An asparagine, flanked by a glutamine and a glycine, offers its amide from a loop of the target, a bacterial DUF2188 domain-containing protein. Beside this loop lie strands bearing valines, histidines and a threonine. The starting design, an 88-residue minibinder, meets this surface mainly with its third helix, helped by its first helix and an N-terminal loop.

Target sequence: MAKKTSSSKGNTRHVVPHSDGWANKKGGAERASSVYSTKREAEAAAREQSKREGSELVVHGQNGQIQRKDSHGNDPRNIKG

Starting design: QNPYGFPYNPAFAWLYNPEVYEEQRREFARNHANLPPEEAEREFRAIVERARRMLESGKYSFQEVGAYIAERKVELYERGMALAAARQ

Structure prediction before any mutation:
Amino acid sequence: MAKKTSSSKGNTRHVVPHSDGWANKKGGAERASSVYSTKREAEAAAREQSKREGSELVVHGQNGQIQRKDSHGNDPRNIKG
Amino acid sequence: QNPYGFPYNPAFAWLYNPEVYEEQRREFARNHANLPPEEAEREFRAIVERARRMLESGKYSFQEVGAYIAERKVELYERGMALAAARQ
């Protein structure tokens, strides 16, 4: 079938546990964008980056479960003034 | 509720407590609905089995076990999104 040209790697950004603390990681990436000692720091970085990307922020708990998803009002009418 | 005496952390109780396990299984199925259902079920059970083994071995920190679970969930989520895109 004809190839899909979309960049459809999910367009998500995740906050996940990491052996060195907590990671800010783009969905589909092998490596974290940044790693912090606290979840709060990782979430702040991920949130800022997801707003610029228009990606969905997905926050995981210590046990790996998804706790929260935040589209940041990822409505085309709403995301860029 | 840990009959084998390995270190207990309530964040991981869902791996053993049937009610919380089922809640997590349903959430996983919902978040991974783009995967074939049999694959999603199989992958979820595999995650649980390996996470239990990691905890019970005593060789992994809670952060490392959580990282494993999260990494698998992210990977499967992205696989589902790719499958959905390919079907269009």

The structures are models, so every effect on binding is a prediction rather than a measurement. Each trial alters the parent, the best design up to that point, and all replacements are in the binder.

Trial 1 is Gln63Lys/Val74Ile/Ala86Thr. Binder Gln63 hydrogen-bonds to the target's Gln62 and Gly21 backbone, Val74 rests against target His14, and Ala86 has no lasting partner. Computed binding goes down sharply, and the variant cannot be placed reliably on the target. Losing the glutamine's amide or crowding the histidine could be responsible, but the replacements cannot be separated.

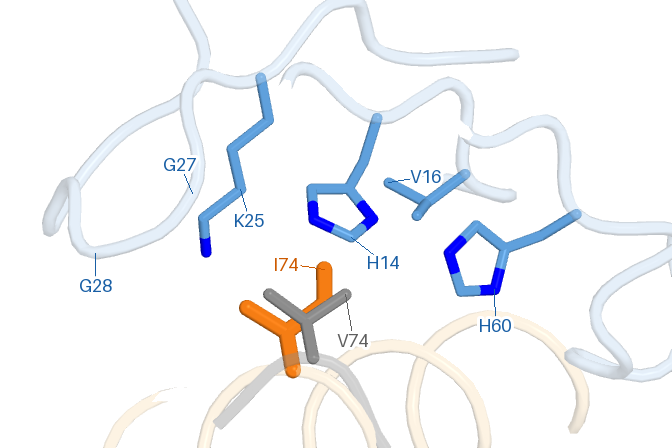
Val74Ile near target His14, Val16 and His60, with the old side chain gray, the new one orange and target residues blue. Dashes in these pictures mark polar contacts in a single prediction; the discussion ignores those that don't recur across predictions.

In trial 2, Glu78Asp shortens a side chain that hydrogen-bonds to target Thr12 and touches target Gly27. Predicted affinity is essentially unchanged, and the parent is retained. Aspartate keeps the Gly27 contact but loses the hydrogen bond, and binder Gln63 loses its bond to target Gln62. In this parent, neither bond seems essential.

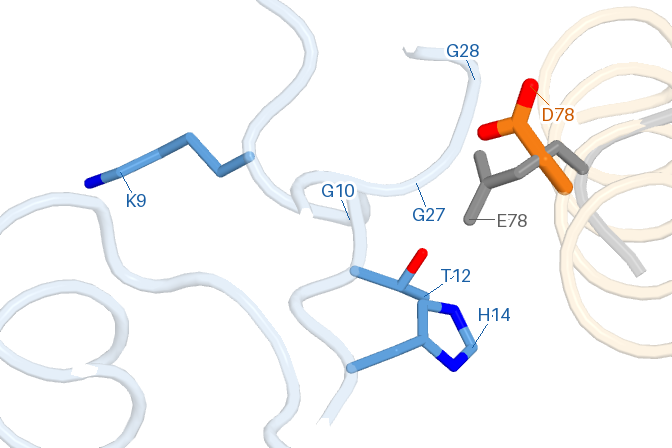
Glu78Asp near target Thr12, His14 and Gly27.

Trial 3, Ala70Arg, concerns a methyl group nestled among the target's Val16, His60 and Gly64. The replacement is computed to be strongly unfavorable, and no dependable binding mode emerges. The helix lies close to the target here, probably leaving too little room for a long, charged side chain.

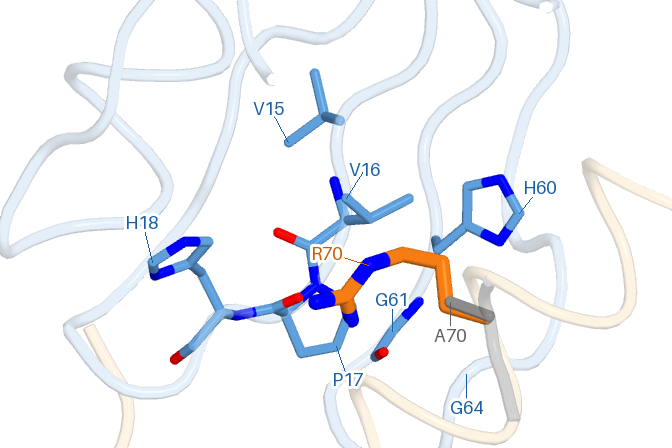
Ala70Arg overlaid on the parent's pose, near target Val16, His60 and Gly64.

Trial 4 combines Ala70Val/Tyr77Phe/Met81Pro. Besides the alanine's contacts, the parent has Tyr77 against target Thr12 and hydrogen-bonded to target Glu56, and Met81 against target Gly10. The modelled interface deteriorates. On the target, valine additionally reaches Pro17, phenylalanine touches Thr12 and His14 but cannot bond to Glu56, and proline makes no lasting contact. The missing hydroxyl, extra bulk at position 70 or proline's disturbance of the helix could each outweigh the added packing.

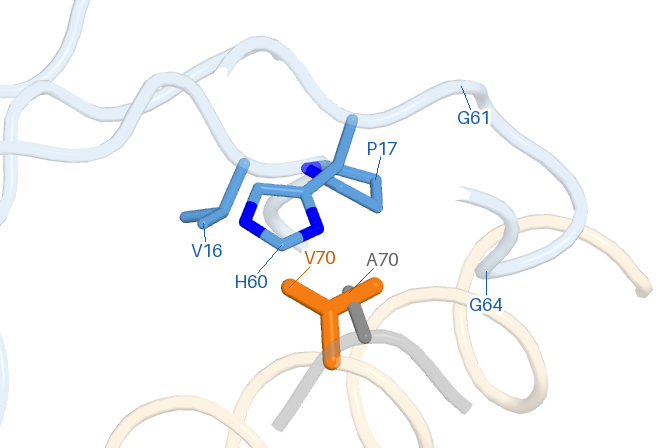
Ala70Val near target Val16, Pro17, His60 and Gly64.

Trial 5, Ala11Leu/Phe12Leu/Gln24Lys, moves to the binder's loop and first helix. Ala11 hydrogen-bonds through its backbone to target Asn63, Phe12 lies against the same asparagine, and Gln24 grazes target Gln65. Predicted affinity falls steeply, and the binder's position becomes uncertain. Two leucines may fit poorly around the asparagine, although the lysine could also contribute.

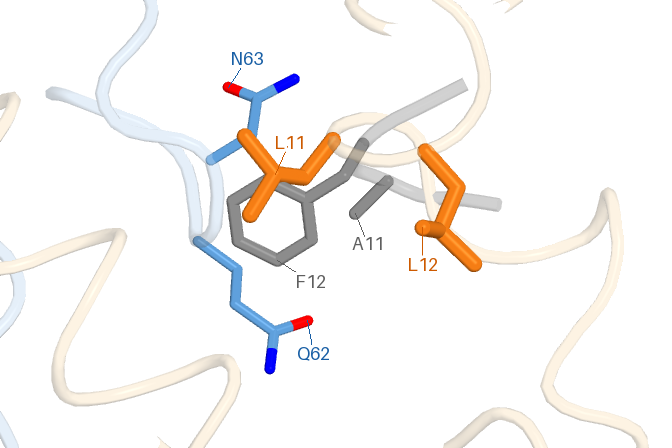
Ala11Leu/Phe12Leu overlaid on the parent's pose, beside target Gln62 and Asn63.

In trial 6, Asn31Phe replaces an amide that hydrogen-bonds to target Lys69. The change is predicted to destabilize the complex. The ring lies against the target's Ile66 and Lys69, but this nonpolar contact apparently does not repay the lost hydrogen bond.

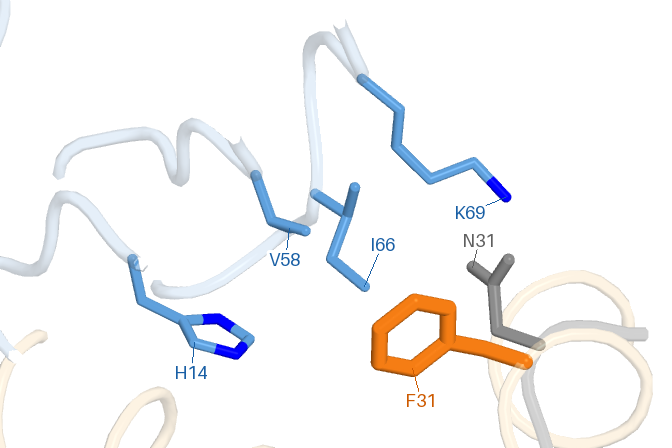
Asn31Phe near target Ile66 and Lys69.

Trial 7 is Gly66Asn, at a third-helix position that only brushes the target's Pro17, Gln62, Asn63 and Gly64. Computed binding goes up markedly, and this variant becomes the parent. The asparagine itself makes only glancing contacts. Elsewhere, binder Glu27 gains contact with target Gln65 and a hydrogen bond to the target's Ile66 backbone, while binder Gln63 gains a bond to the target's His18 backbone and loses the one to Gln62. Binder Ala11 and Phe12 let go of target Asn63. The benefit is therefore probably indirect, arising from a slightly different seating of the binder.

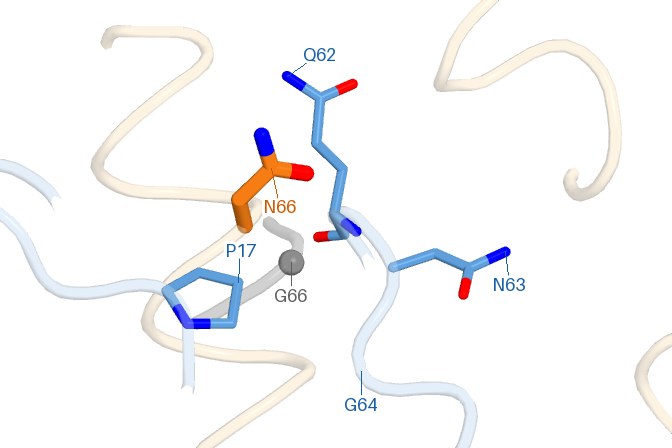
Gly66Asn near target Pro17, Gln62, Asn63 and Gly64.

Trial 8 introduces Glu64Lys/Val74Ile/Glu78Lys. In the new parent, Glu64 skims target Ser19, Val74 meets target His14 and His60, and Glu78 hydrogen-bonds to target Thr12 and His14. The combination is computed to be highly unfavorable, with no well-defined complex. Two charge reversals facing a lysine-rich target are a plausible cause, though the isoleucine may share the blame.

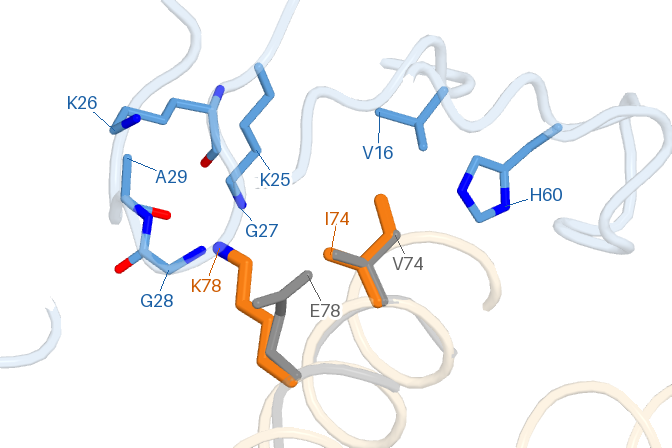
Val74Ile/Glu78Lys overlaid on the parent's pose, near target Lys25, Lys26, Gly27 and His60.

In trial 9, Trp14Phe reduces a loop aromatic that leans on target Asn63. The modelled interface deteriorates badly. Phenylalanine still touches the asparagine, but the bonds gained in trial 7, from binder Glu27 and Gln63 to the target backbone, both disappear. In this parent, the larger ring may help maintain the binder's seating.

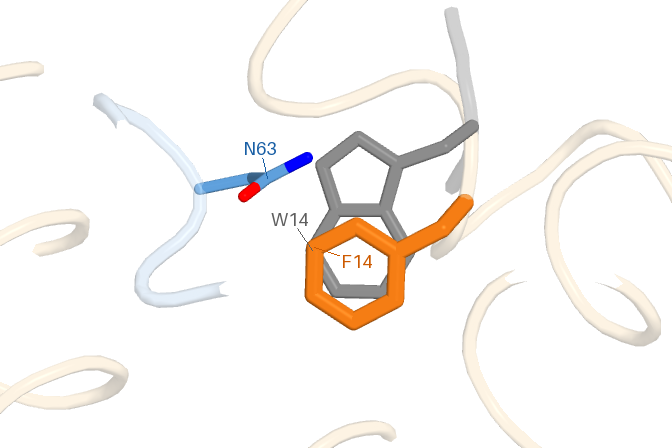
Trp14Phe beside target Asn63.

Trial 10 is Gln24Leu/Gln63His/Glu71Asp. Here Gln24 hydrogen-bonds to target Asn63, binder Gln63 bonds to the backbone of target His18 and Ser19, and Glu71 just reaches target Lys25. Predicted affinity falls a long way, and the model settles on no trustworthy arrangement. Leucine cannot replace an amide's hydrogen bonds, and histidine may lack glutamine's flexible reach, but their individual effects are unknown.

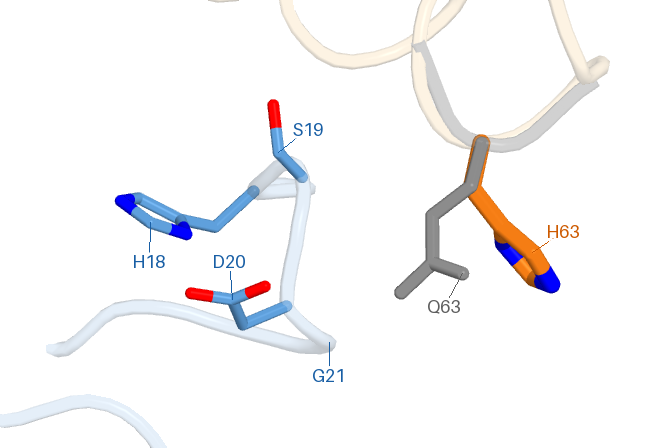
Gln63His overlaid on the parent's pose, near target His18, Ser19, Asp20 and Gly21.

Trial 11, Glu78His, alters only the glutamate that bonds to target Thr12 and His14 and touches target Gly27. It is predicted to destabilize the complex severely, leaving the binder without a reliable placement. A mostly neutral ring probably cannot match the charge and geometry of the carboxylate.

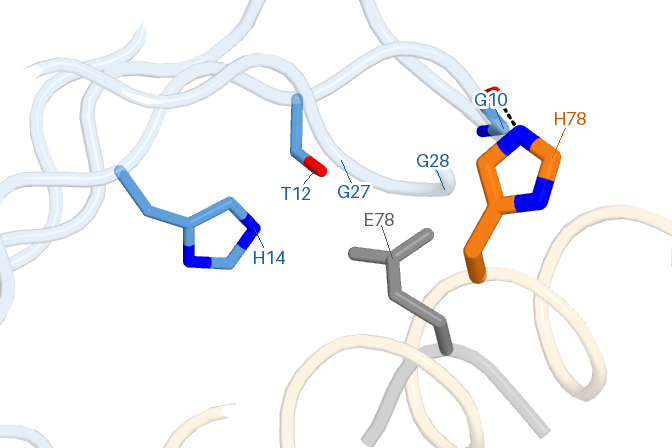
Glu78His near target Thr12, His14 and Gly27.

Trial 12 makes the replacement Ala82Ser in the third helix, where the alanine has no regular target contact. Computed binding goes down substantially. Serine makes no regular contact either, so the interface offers no explanation. Its weaker preference for helices is one possibility.

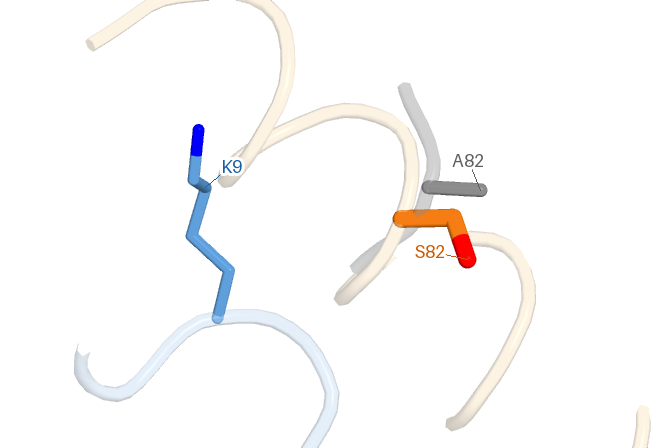
Ala82Ser with target Lys9.

Trial 13 repeats Glu78Asp, now in a parent whose glutamate bonds to both Thr12 and His14 of the target. The replacement is computed to be very unfavorable. Aspartate keeps both bonds, and binder Tyr77 gains contacts with target Glu56 and Val58, but binder Glu27 loses its bond to the target's Ile66 backbone. The shorter side chain may reach its partners only by shifting the binder, a cost it did not appear to carry in trial 2.

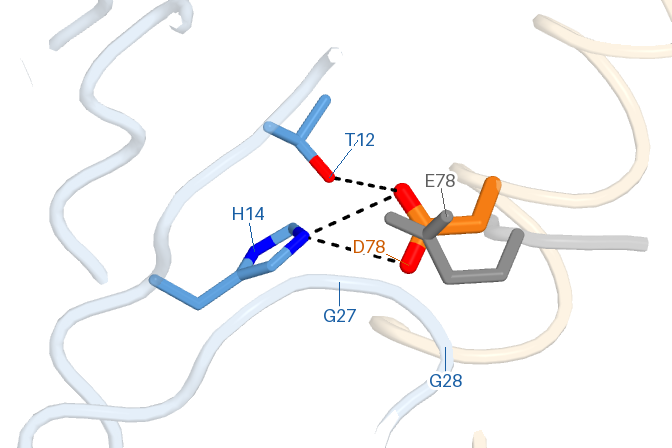
Glu78Asp near target Thr12, His14, Gly27 and Gly28.

In trial 14, Met81Leu changes a residue that now only grazes target Thr12. Predicted affinity rises, and the leucine is carried forward. Its contact with the threonine is just as slight, so the gain is not explained by new interactions. Leucine suits a helix and is less flexible than methionine, which may help steady this edge of the interface.

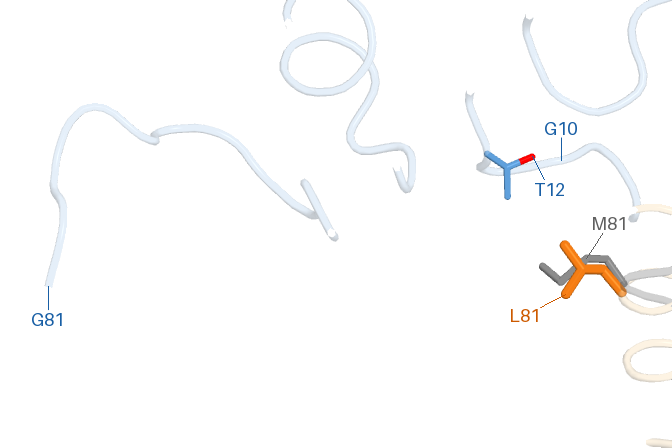
Met81Leu near target Gly10, Thr12 and Gly81.

Trial 15 brings together Gln24Thr/Lys73Asn/Val74Lys. Gln24 lightly touches target Asn63 and Gln65, Lys73 bonds to the target's Asn63 backbone and rests on Gly64, and Val74 sits against target His14 and His60. The modelled interface deteriorates greatly, and no credible binding mode remains. A lysine pressed against two histidines is a likely liability, although the shorter side chains at 24 and 73 may also matter.

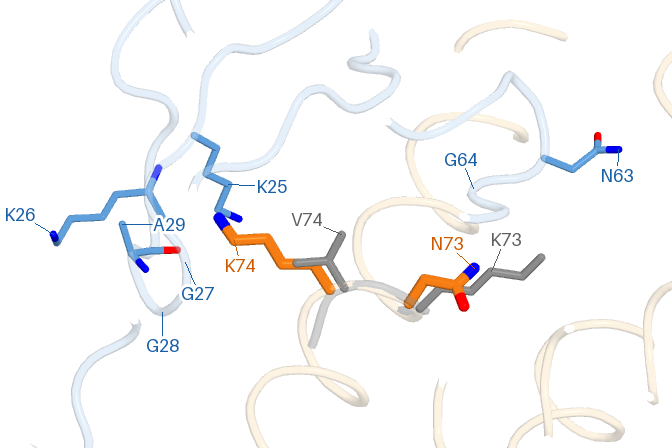
Lys73Asn/Val74Lys overlaid on the parent's pose, near target Lys25, Gly27, Asn63 and Gly64.

Trial 16 is Trp14Phe/Asn66Gly/Lys73Gln. In this parent, Trp14 both touches and hydrogen-bonds to target Asn63, Asn66 brushes target Pro17, Gln62 and Asn63, and Lys73 bonds to the target's Asn63 backbone. The set is predicted to stabilize the complex and is kept. Phe14 stays against the asparagine without the hydrogen bond, and Gly66 makes only light contacts. Gln73 packs against target Gln65 and hydrogen-bonds to it, binder Gln24 also bonds to Gln65, and binder Phe12 returns to target Gln62 and Asn63. These gains may offset the losses, but no single replacement can take the credit. Since Trp14Phe alone was unfavorable in trial 9 and Gly66Asn favorable in trial 7, both positions appear to depend on their surroundings.

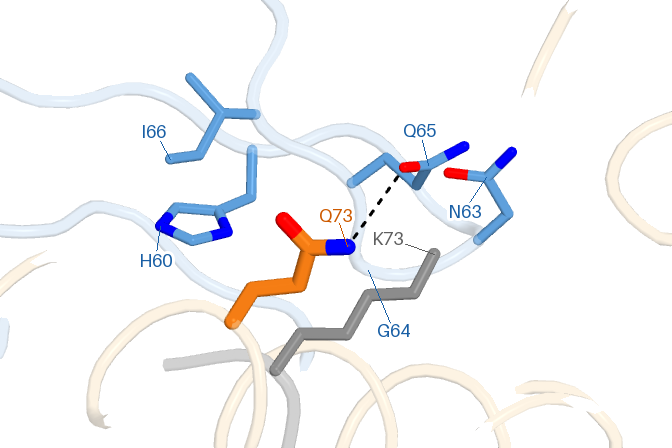
Lys73Gln near target Asn63, Gly64, Gln65 and Ile66.

This variant is the best design overall. With glycine restored at position 66, it differs from the start by Trp14Phe/Lys73Gln/Met81Leu. Its computed binding is far above that of the starting design, and its interface is modelled with confidence.

Final design: QNPYGFPYNPAFAFLYNPEVYEEQRREFARNHANLPPEEAEREFRAIVERARRMLESGKYSFQEVGAYIAERQVELYERGLALAAARQ

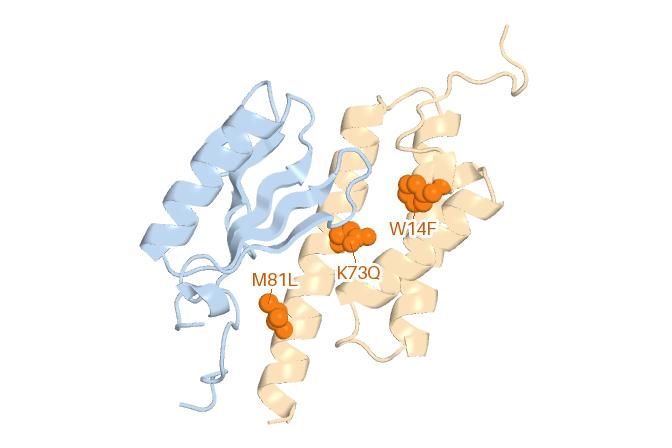
The final complex, with the target pale blue, the binder pale orange and the side chains that differ from the start as orange spheres.

For this target, the predictions favor a helix that lies close against the strands, with small Ala70 over the target's Val16, Pro17 and Gly64, compact Val74 against its His14, and Tyr77 across its His14, Val58, Ile66 and Lys69. Polar side chains secure the margins. Binder Glu78 bonds to target Thr12 and His14, binder Gln63 to the backbone of the target's loop at Gly21, and binder Asn31 to the target's Ile66 backbone. The target's asparagine loop is best met by aromatic rings at binder positions 12 and 14 and by Ile69, with glutamines at 24 and 73 bonding to target Gln65. Leucine is preferred to methionine at 81.

The predictions disfavor arginine at binder position 70, phenylalanine at 31, histidine at 78 and serine at 82, while aspartate at 78 is at best neutral. Combinations that put lysine at 63, 74 or 78 also fare poorly, though the lysines are never tested alone. Choices at 14, 66 and 73 are best judged together, against the parent that will carry them.